User: The target is calcium-binding protein B from Dictyostelium discoideum.

Target sequence: MASKVDYQSGKKHGLQLKNQESELDSIAAEFAGELDEATLSKYKTQFMSYDINNSGDIDHYELQLLMEKINQPKTYLELKKMIEQVDSTGKGAINFRDFIKMMTGKTSSILQKILMFEEMGKKSEQPKGIPQKRSISDLP

Starting minibinder: NKELEKAAKELAEEQGSEESLIYGLLWVMIILKMEIEQAAGKDEKEFKKLKRLYKIAERVLNILEAQ

Modelled complex:
């Protein structure tokens, strides 16, 4: 145990985070036979960073903030549809279990394809030999 | 770009629909954005690679949404 007592006004918030993290660890343990500890720890950290209010789920409000961060603002109905694609419970929020399944399935598949396109762009843009010029997307 | 348009249609078929791919791409962009922020000032090679992946994901998304 890290600290027995929170001496500041943040004691209630700190206890909520500890309980939330314990629940996420329990859920991660369900996948220990499929995913290694490093991967599960990474997913937990990512999920916690998205769950801004530490509710244990990613709801439409947190998803709206994430969409704004990538400059892709969406309507409430669009956010609701996006959540429904992942939400196994029908509560209107994405729990950590749903998040892990998404990360190992659809998101991984799409990211692998994007990696292939990035590698193809590096190879096929130049004849074999000396690089000719930088692309417009080559930013400092 | 013409290569990306072909790839976007193929990927949409693999994902079942353009709508399904759009949602998946938005999640990919969210994840990449957070990883870009974590790599900034720490791992320049990883930072640059993540930015290129983000740009590709964004371009595919724009192609799909323009239809």
């Amino acid at each position: 145990m890290a600290s027995k007592v929170d001496y500041q006004s943040g004691k209630k918030h700190g206890l909520q985070l500890k309980n939330q993290e314990s629940e996420l660890d329990s859920i991660a343990a369900e996948f220990a036979g499929e995913l290694d500890e490093a991967t599960l720890s990474k997913y937990k950290t990512q999920f916690m960073s998205y769950d801004i209010n530490n509710s244990g789920d990613i709801d439409h409000y947190e998803l709206q903030l994430l969409m704004e961060k990538i400059n892709q603002p969406k309507t409430y109905l669009e956010l609701k549809k996006m959540i429904e694609q992942v939400d196994s419970t029908g509560k209107g929020a994405i729990n950590f279990r749903d998040f892990i399944k998404m990360m190992t399935g659809k998101t991984s598949s799409i990211l692998q394809k994007i990696l292939m396109f990035e590698e193809m762009g590096k190879k096929s843009e130049q004849p074999k030999g000396i690089p000719q010029k930088r692309s417009i997307s080559d930013l400092p | 770009n013409k290569e990306l348009e072909k790839a976007a249609k193929e990927l949409a078929e693999e994902q079942g629909s353009e709508e399904s791919l759009i949602y998946g791409l938005l999640w990919v962009m969210i994840i990449l954005k957070m990883e870009i922020e974590q790599a900034a000032g720490k791992d320049e090679k990883e930072f640059k690679k993540l930015k290129r992946l983000y740009k590709i994901a964004e371009r595919v998304l724009n192609i799909l949404e323009a239809q």

Reply: All structures and outcomes here are computed predictions, with no experimental check.

User: The starting binder is the template for the first step. Is tryptophan 27 to phenylalanine, in helix 2, tolerated without loss of affinity?

Reply: No, a little predicted affinity is lost. Trp27 nestles among the target's hydrophobic Leu63, Met82, Ile94 and Met102. Phenylalanine keeps all but Leu63, so the smaller ring probably fills this pocket less completely. The template keeps tryptophan.

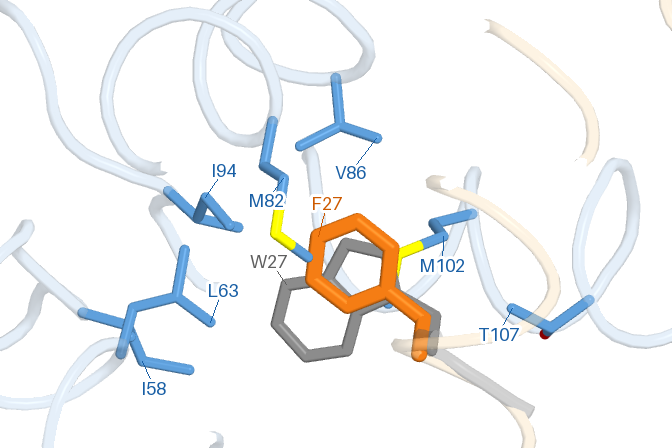
Tryptophan 27 (gray) to phenylalanine (orange), with target residues including Leu63, Met82, Ile94 and Met102 in blue. Throughout, dashed lines are the polar contacts of just the one model drawn; the text goes by what most predictions agree on, which may be fewer bonds.

User: Is the leucine 25 to valine variant going to bind the target worse?

Reply: No, it is predicted to bind about equally, and the template stays. Leu25, in helix 2, rests on the target's Ile110, which the shorter valine only grazes. Close packing here appears dispensable.

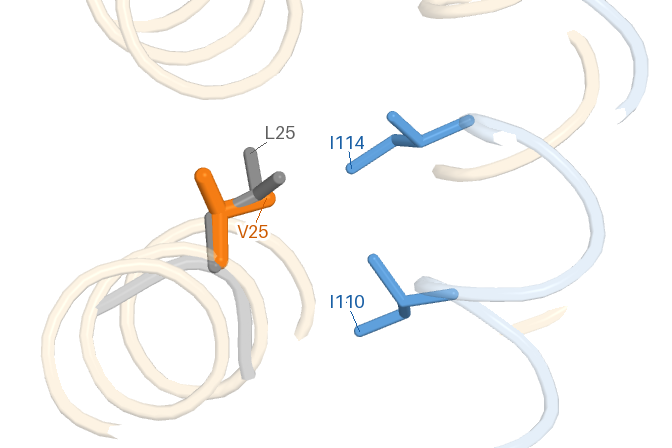
Leucine 25 to valine, with target Ile110 and Ile114.

User: Is the interaction likely to be reinforced by leucine 53 to tryptophan, in helix 3?

Reply: No, it is predicted to remain as is. Leu53 touches the target's Ile114, Leu115 and Glu118. Tryptophan trades Ile114 for Leu111, keeps Leu115 and hydrogen-bonds to Glu118. The exchange seems even, and leucine stays.

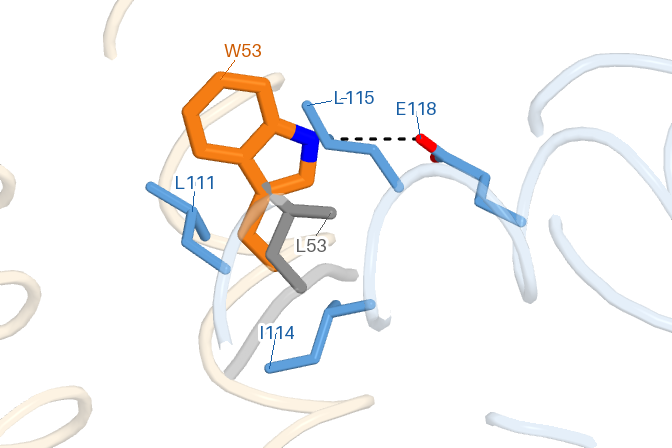
Leucine 53 to tryptophan, with target Leu111, Ile114, Leu115 and Glu118.

User: Does combining alanine 7 to methionine, leucine 11 to tyrosine and tyrosine 54 to glutamate compromise binding relative to the template?

Reply: Yes, it severely compromises predicted binding, and none is kept. In the template, Ala7 and Leu11 of helix 1 meet target Phe117 and Lys113 respectively, while Tyr54 of helix 3 meets target Ile70. The variant cannot be placed reliably on the target, so no new contacts explain the drop, and no single substitution can be blamed.

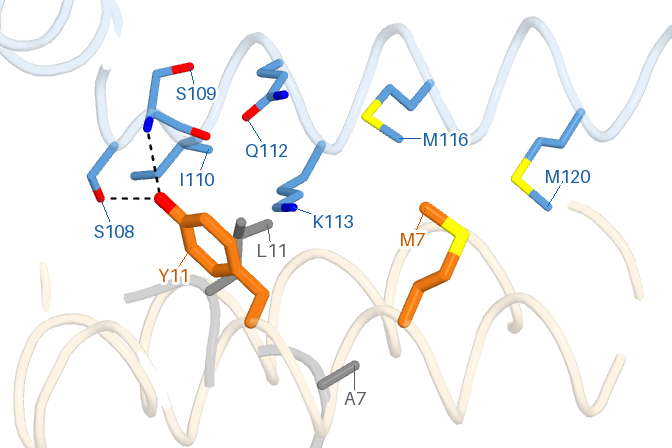
Leucine 11 to tyrosine and alanine 7 to methionine, with target residues including Ile110, Lys113 and Met116.

User: What verdict would you give tryptophan 27 to methionine?

Reply: Unfavourable; modelled binding goes down, so tryptophan stays. Of its target partners, methionine retains only Met102. The penalty exceeds phenylalanine's, suggesting that the pocket prefers a broad ring to a slim, flexible chain.

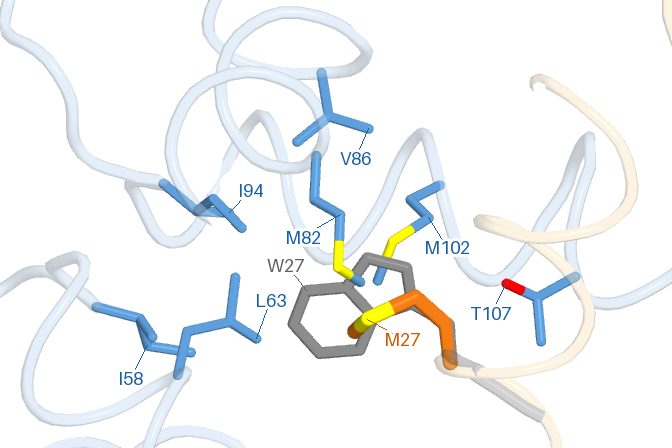
Tryptophan 27 to methionine, with target residues including Leu63, Met82, Ile94 and Met102.

User: Is methionine 29 to serine, in helix 2, a gain-of-affinity substitution?

Reply: No, it sharply reduces predicted affinity and is dropped. Met29 lies against the target's Ile70, which small, polar serine hardly reaches. Lost hydrophobic cover is a plausible cause, perhaps compounded by serine's weaker tendency to form helices.

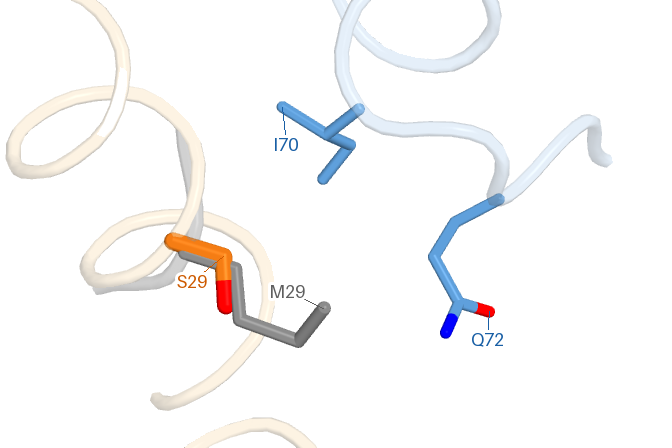
Methionine 29 to serine, with target Ile70 and Gln72.

User: Is methionine 34 to tyrosine, further along helix 2, tolerated without loss of affinity?

Reply: Yes, and predicted affinity even improves, making this the new template. Met34 contacts the target's Tyr50 and Lys69, whereas tyrosine contacts Tyr50 and Gln46. A ring with a hydroxyl may suit that partly aromatic, partly polar patch, although contacts also shift elsewhere, with binder Trp27 reaching target Val86.

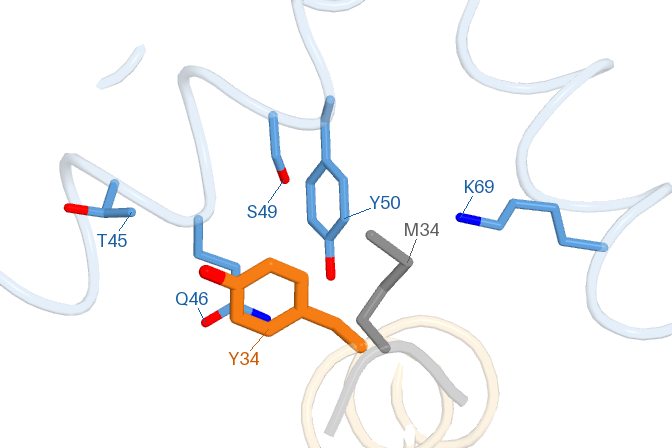
Methionine 34 to tyrosine, with target residues including Gln46, Tyr50 and Lys69.

User: Is a variant with glutamine 15 to phenylalanine, tryptophan 27 to phenylalanine and glutamate 44 to lysine going to bind worse?

Reply: No, about equally in the predictions, so the template stands. In helix 1, Phe15 keeps glutamine's contacts with target Lys106 and Ile110 and adds Ser109. Phe27 again loses target Leu63, and position 44, in helix 3, has no lasting contact either way. The other substitutions might offset Phe27's small cost, but this step cannot separate them.

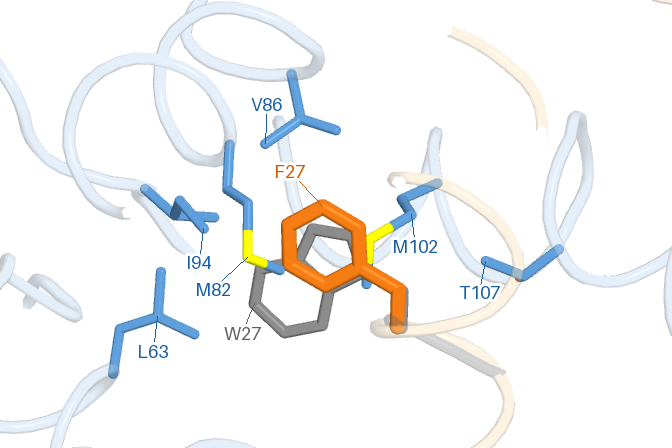
Tryptophan 27 to phenylalanine, with target residues including Leu63, Met82 and Val86.

User: Is the interaction likely to be reinforced by tyrosine 54 to phenylalanine?

Reply: No, its computed strength is left as is, and tyrosine stays. Both rings lean on the target's Ile70. Removing the hydroxyl removes a hydrogen bond to that residue's backbone, which apparently contributes little.

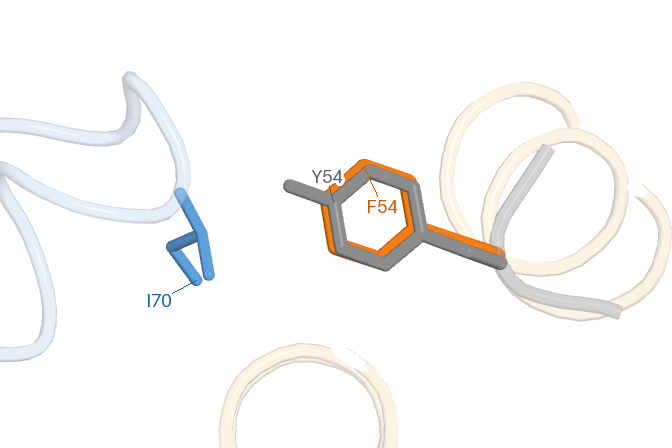
Tyrosine 54 to phenylalanine, with target Ile70.

User: Do leucine 21 to alanine, leucine 26 to glutamine and isoleucine 31 to serine, all in helix 2, together compromise binding?

Reply: No, they are a predicted improvement, and all enter the template. Ala21 nearly loses leucine's contact with target Ile110. Leu26 sits against target Met67, Gln72, Lys74 and Met82, whereas glutamine touches Met67 and Ile70 and hydrogen-bonds to Gln72. Ser31 exchanges isoleucine's packing against target Met103 and Thr107 for a hydrogen bond to Gln46. Pairing polar side chains with the target's glutamines may help, but the gain belongs to the set.

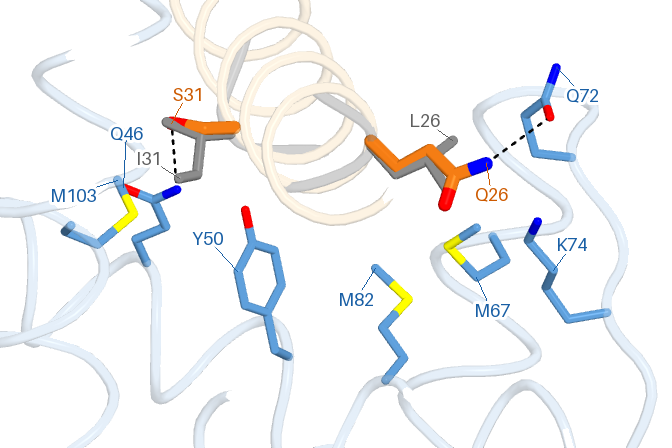
Leucine 26 to glutamine and isoleucine 31 to serine, with target residues including Gln46, Met67, Gln72 and Met103.

User: What verdict would you give lysine 51 to tyrosine, in helix 3?

Reply: Neutral; predicted binding is flat, and lysine stays. Neither side chain engages the target consistently, which probably explains the indifference.

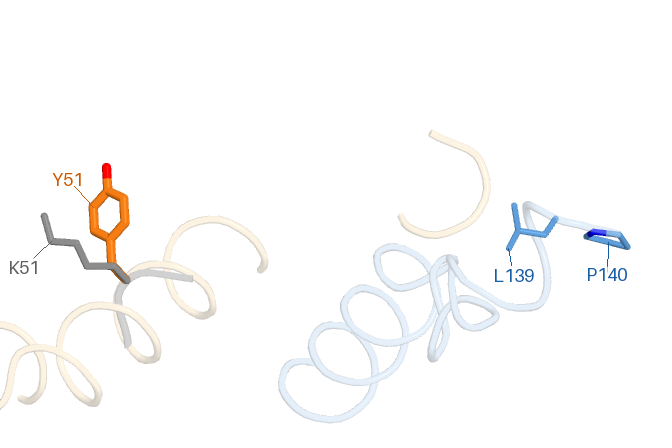
Lysine 51 to tyrosine, with target Leu139 and Pro140.

User: Is alanine 7 to leucine a gain-of-affinity substitution?

Reply: Yes, computed affinity improves, and Leu7 joins the template. Ala7 only brushes the target's Lys113, while leucine reaches from helix 1 to both Lys113 and Phe117. It probably buries more nonpolar surface against the lysine's hydrocarbon stem and the aromatic ring.

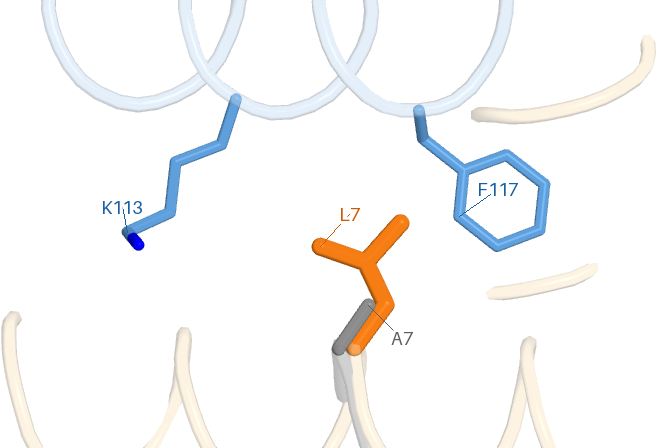
Alanine 7 to leucine, with target Lys113 and Phe117.

User: Is glycine 24 to phenylalanine, in helix 2, tolerated without loss of affinity?

Reply: Yes, with predicted affinity unchanged, so the template keeps glycine. Gly24 scarcely meets the target's Ile110, while phenylalanine spreads across target Gln85, Val86, Met102 and Lys106. The contacts do not explain why this extra packing brings no benefit.

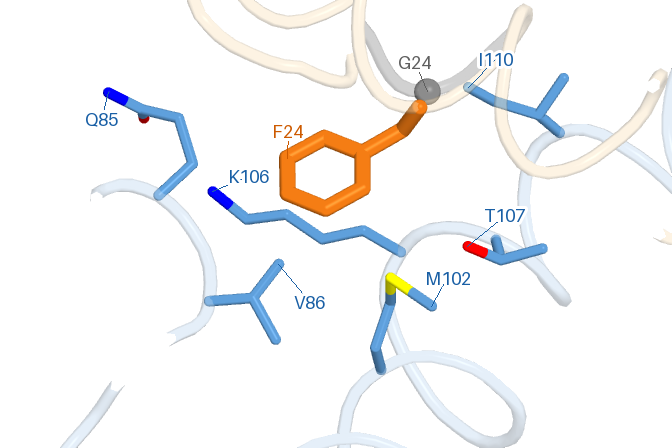
Glycine 24 to phenylalanine, with target residues including Gln85, Val86, Met102 and Lys106.

User: Is a variant with tryptophan 27 to valine, leucine 50 to tryptophan and isoleucine 56 to methionine going to bind worse?

Reply: Yes, it is expected to bind worse, and none is kept. Val27 loses target Leu63, Met82 and Ile94, touching only Met102 and Thr107. In helix 3, position 50 still has no stable target contact, and Met56 keeps isoleucine's partners, target Ile114, Phe117 and Glu118. An underfilled pocket would fit the earlier steps, though valine's effect is not isolated.

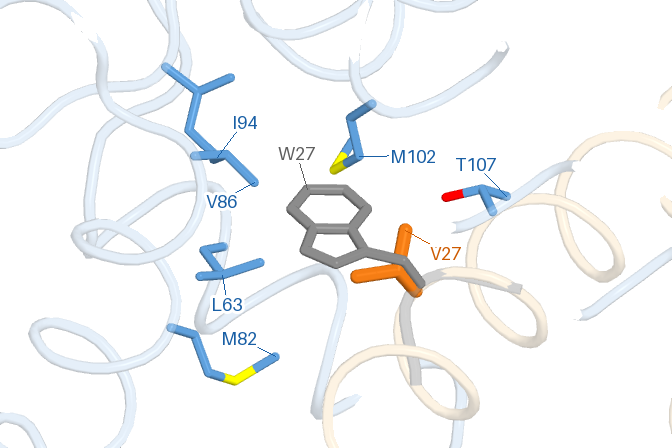
Tryptophan 27 to valine, with target residues including Leu63, Met82, Met102 and Thr107.

User: Is the interaction likely to be reinforced by isoleucine 30 to methionine, in helix 2?

Reply: No, it is predicted to hold steady, and isoleucine stays. Ile30 fits against target Tyr50, Leu66 and Ile70. Methionine adds target Leu63 and Met67 and meets Tyr50 through a backbone hydrogen bond instead. Meanwhile, binder Tyr34 shifts from target Tyr50 to Thr45, so gains and losses may cancel.

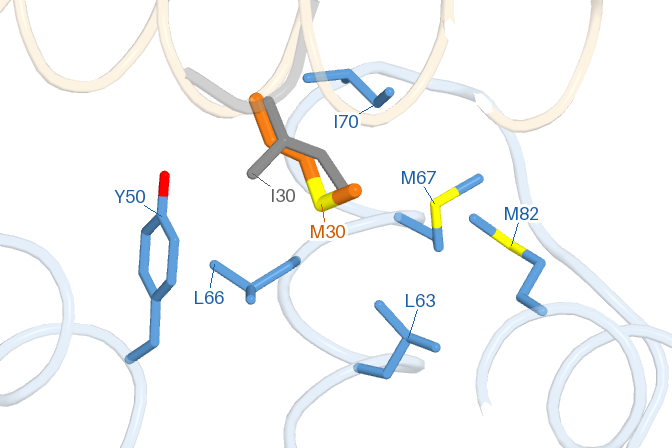
Isoleucine 30 to methionine, with target residues including Tyr50, Leu63, Leu66, Met67 and Ile70.

User: Which design ranks best overall?

Reply: The template carrying Leu7, Ala21, Gln26, Ser31 and Tyr34, which is predicted to bind far better than the start, with a confidently modelled interface.

Its sequence: NKELEKLAKELAEEQGSEESAIYGLQWVMISLKYEIEQAAGKDEKEFKKLKRLYKIAERVLNILEAQ

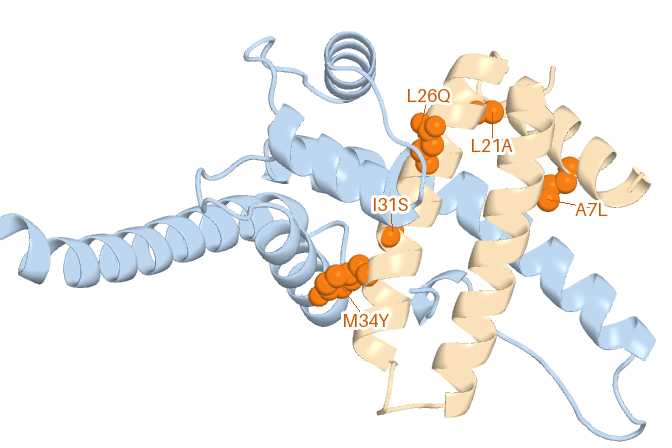
The final complex, with the target pale blue, the binder pale orange and side chains that differ from the start as orange spheres.

User: What does this target want from a binder?

Reply: The predictions favour a hydrophobic centre on helix 2: a large aromatic at 27, ideally tryptophan, and a long nonpolar side chain at 29 against target Ile70. Around it, they favour tyrosine at 34 and, as a set, alanine at 21 with hydrogen-bonding glutamine at 26 and serine at 31. On helix 1, they prefer leucine to alanine at 7, against target Lys113 and Phe117. Helix 3 adds nonpolar packing from Leu53 and Ile56 around target Ile114, and binder glutamates pair with target Lys69, Lys81 and Lys113, though no step tests those salt bridges.

The predictions argue against shrinking binder position 27 or 29, and against combining Met7, Tyr11 and Glu54. Extra bulk at 24, 51 or 53 earns nothing, so a larger side chain or an added contact is not in itself a gain.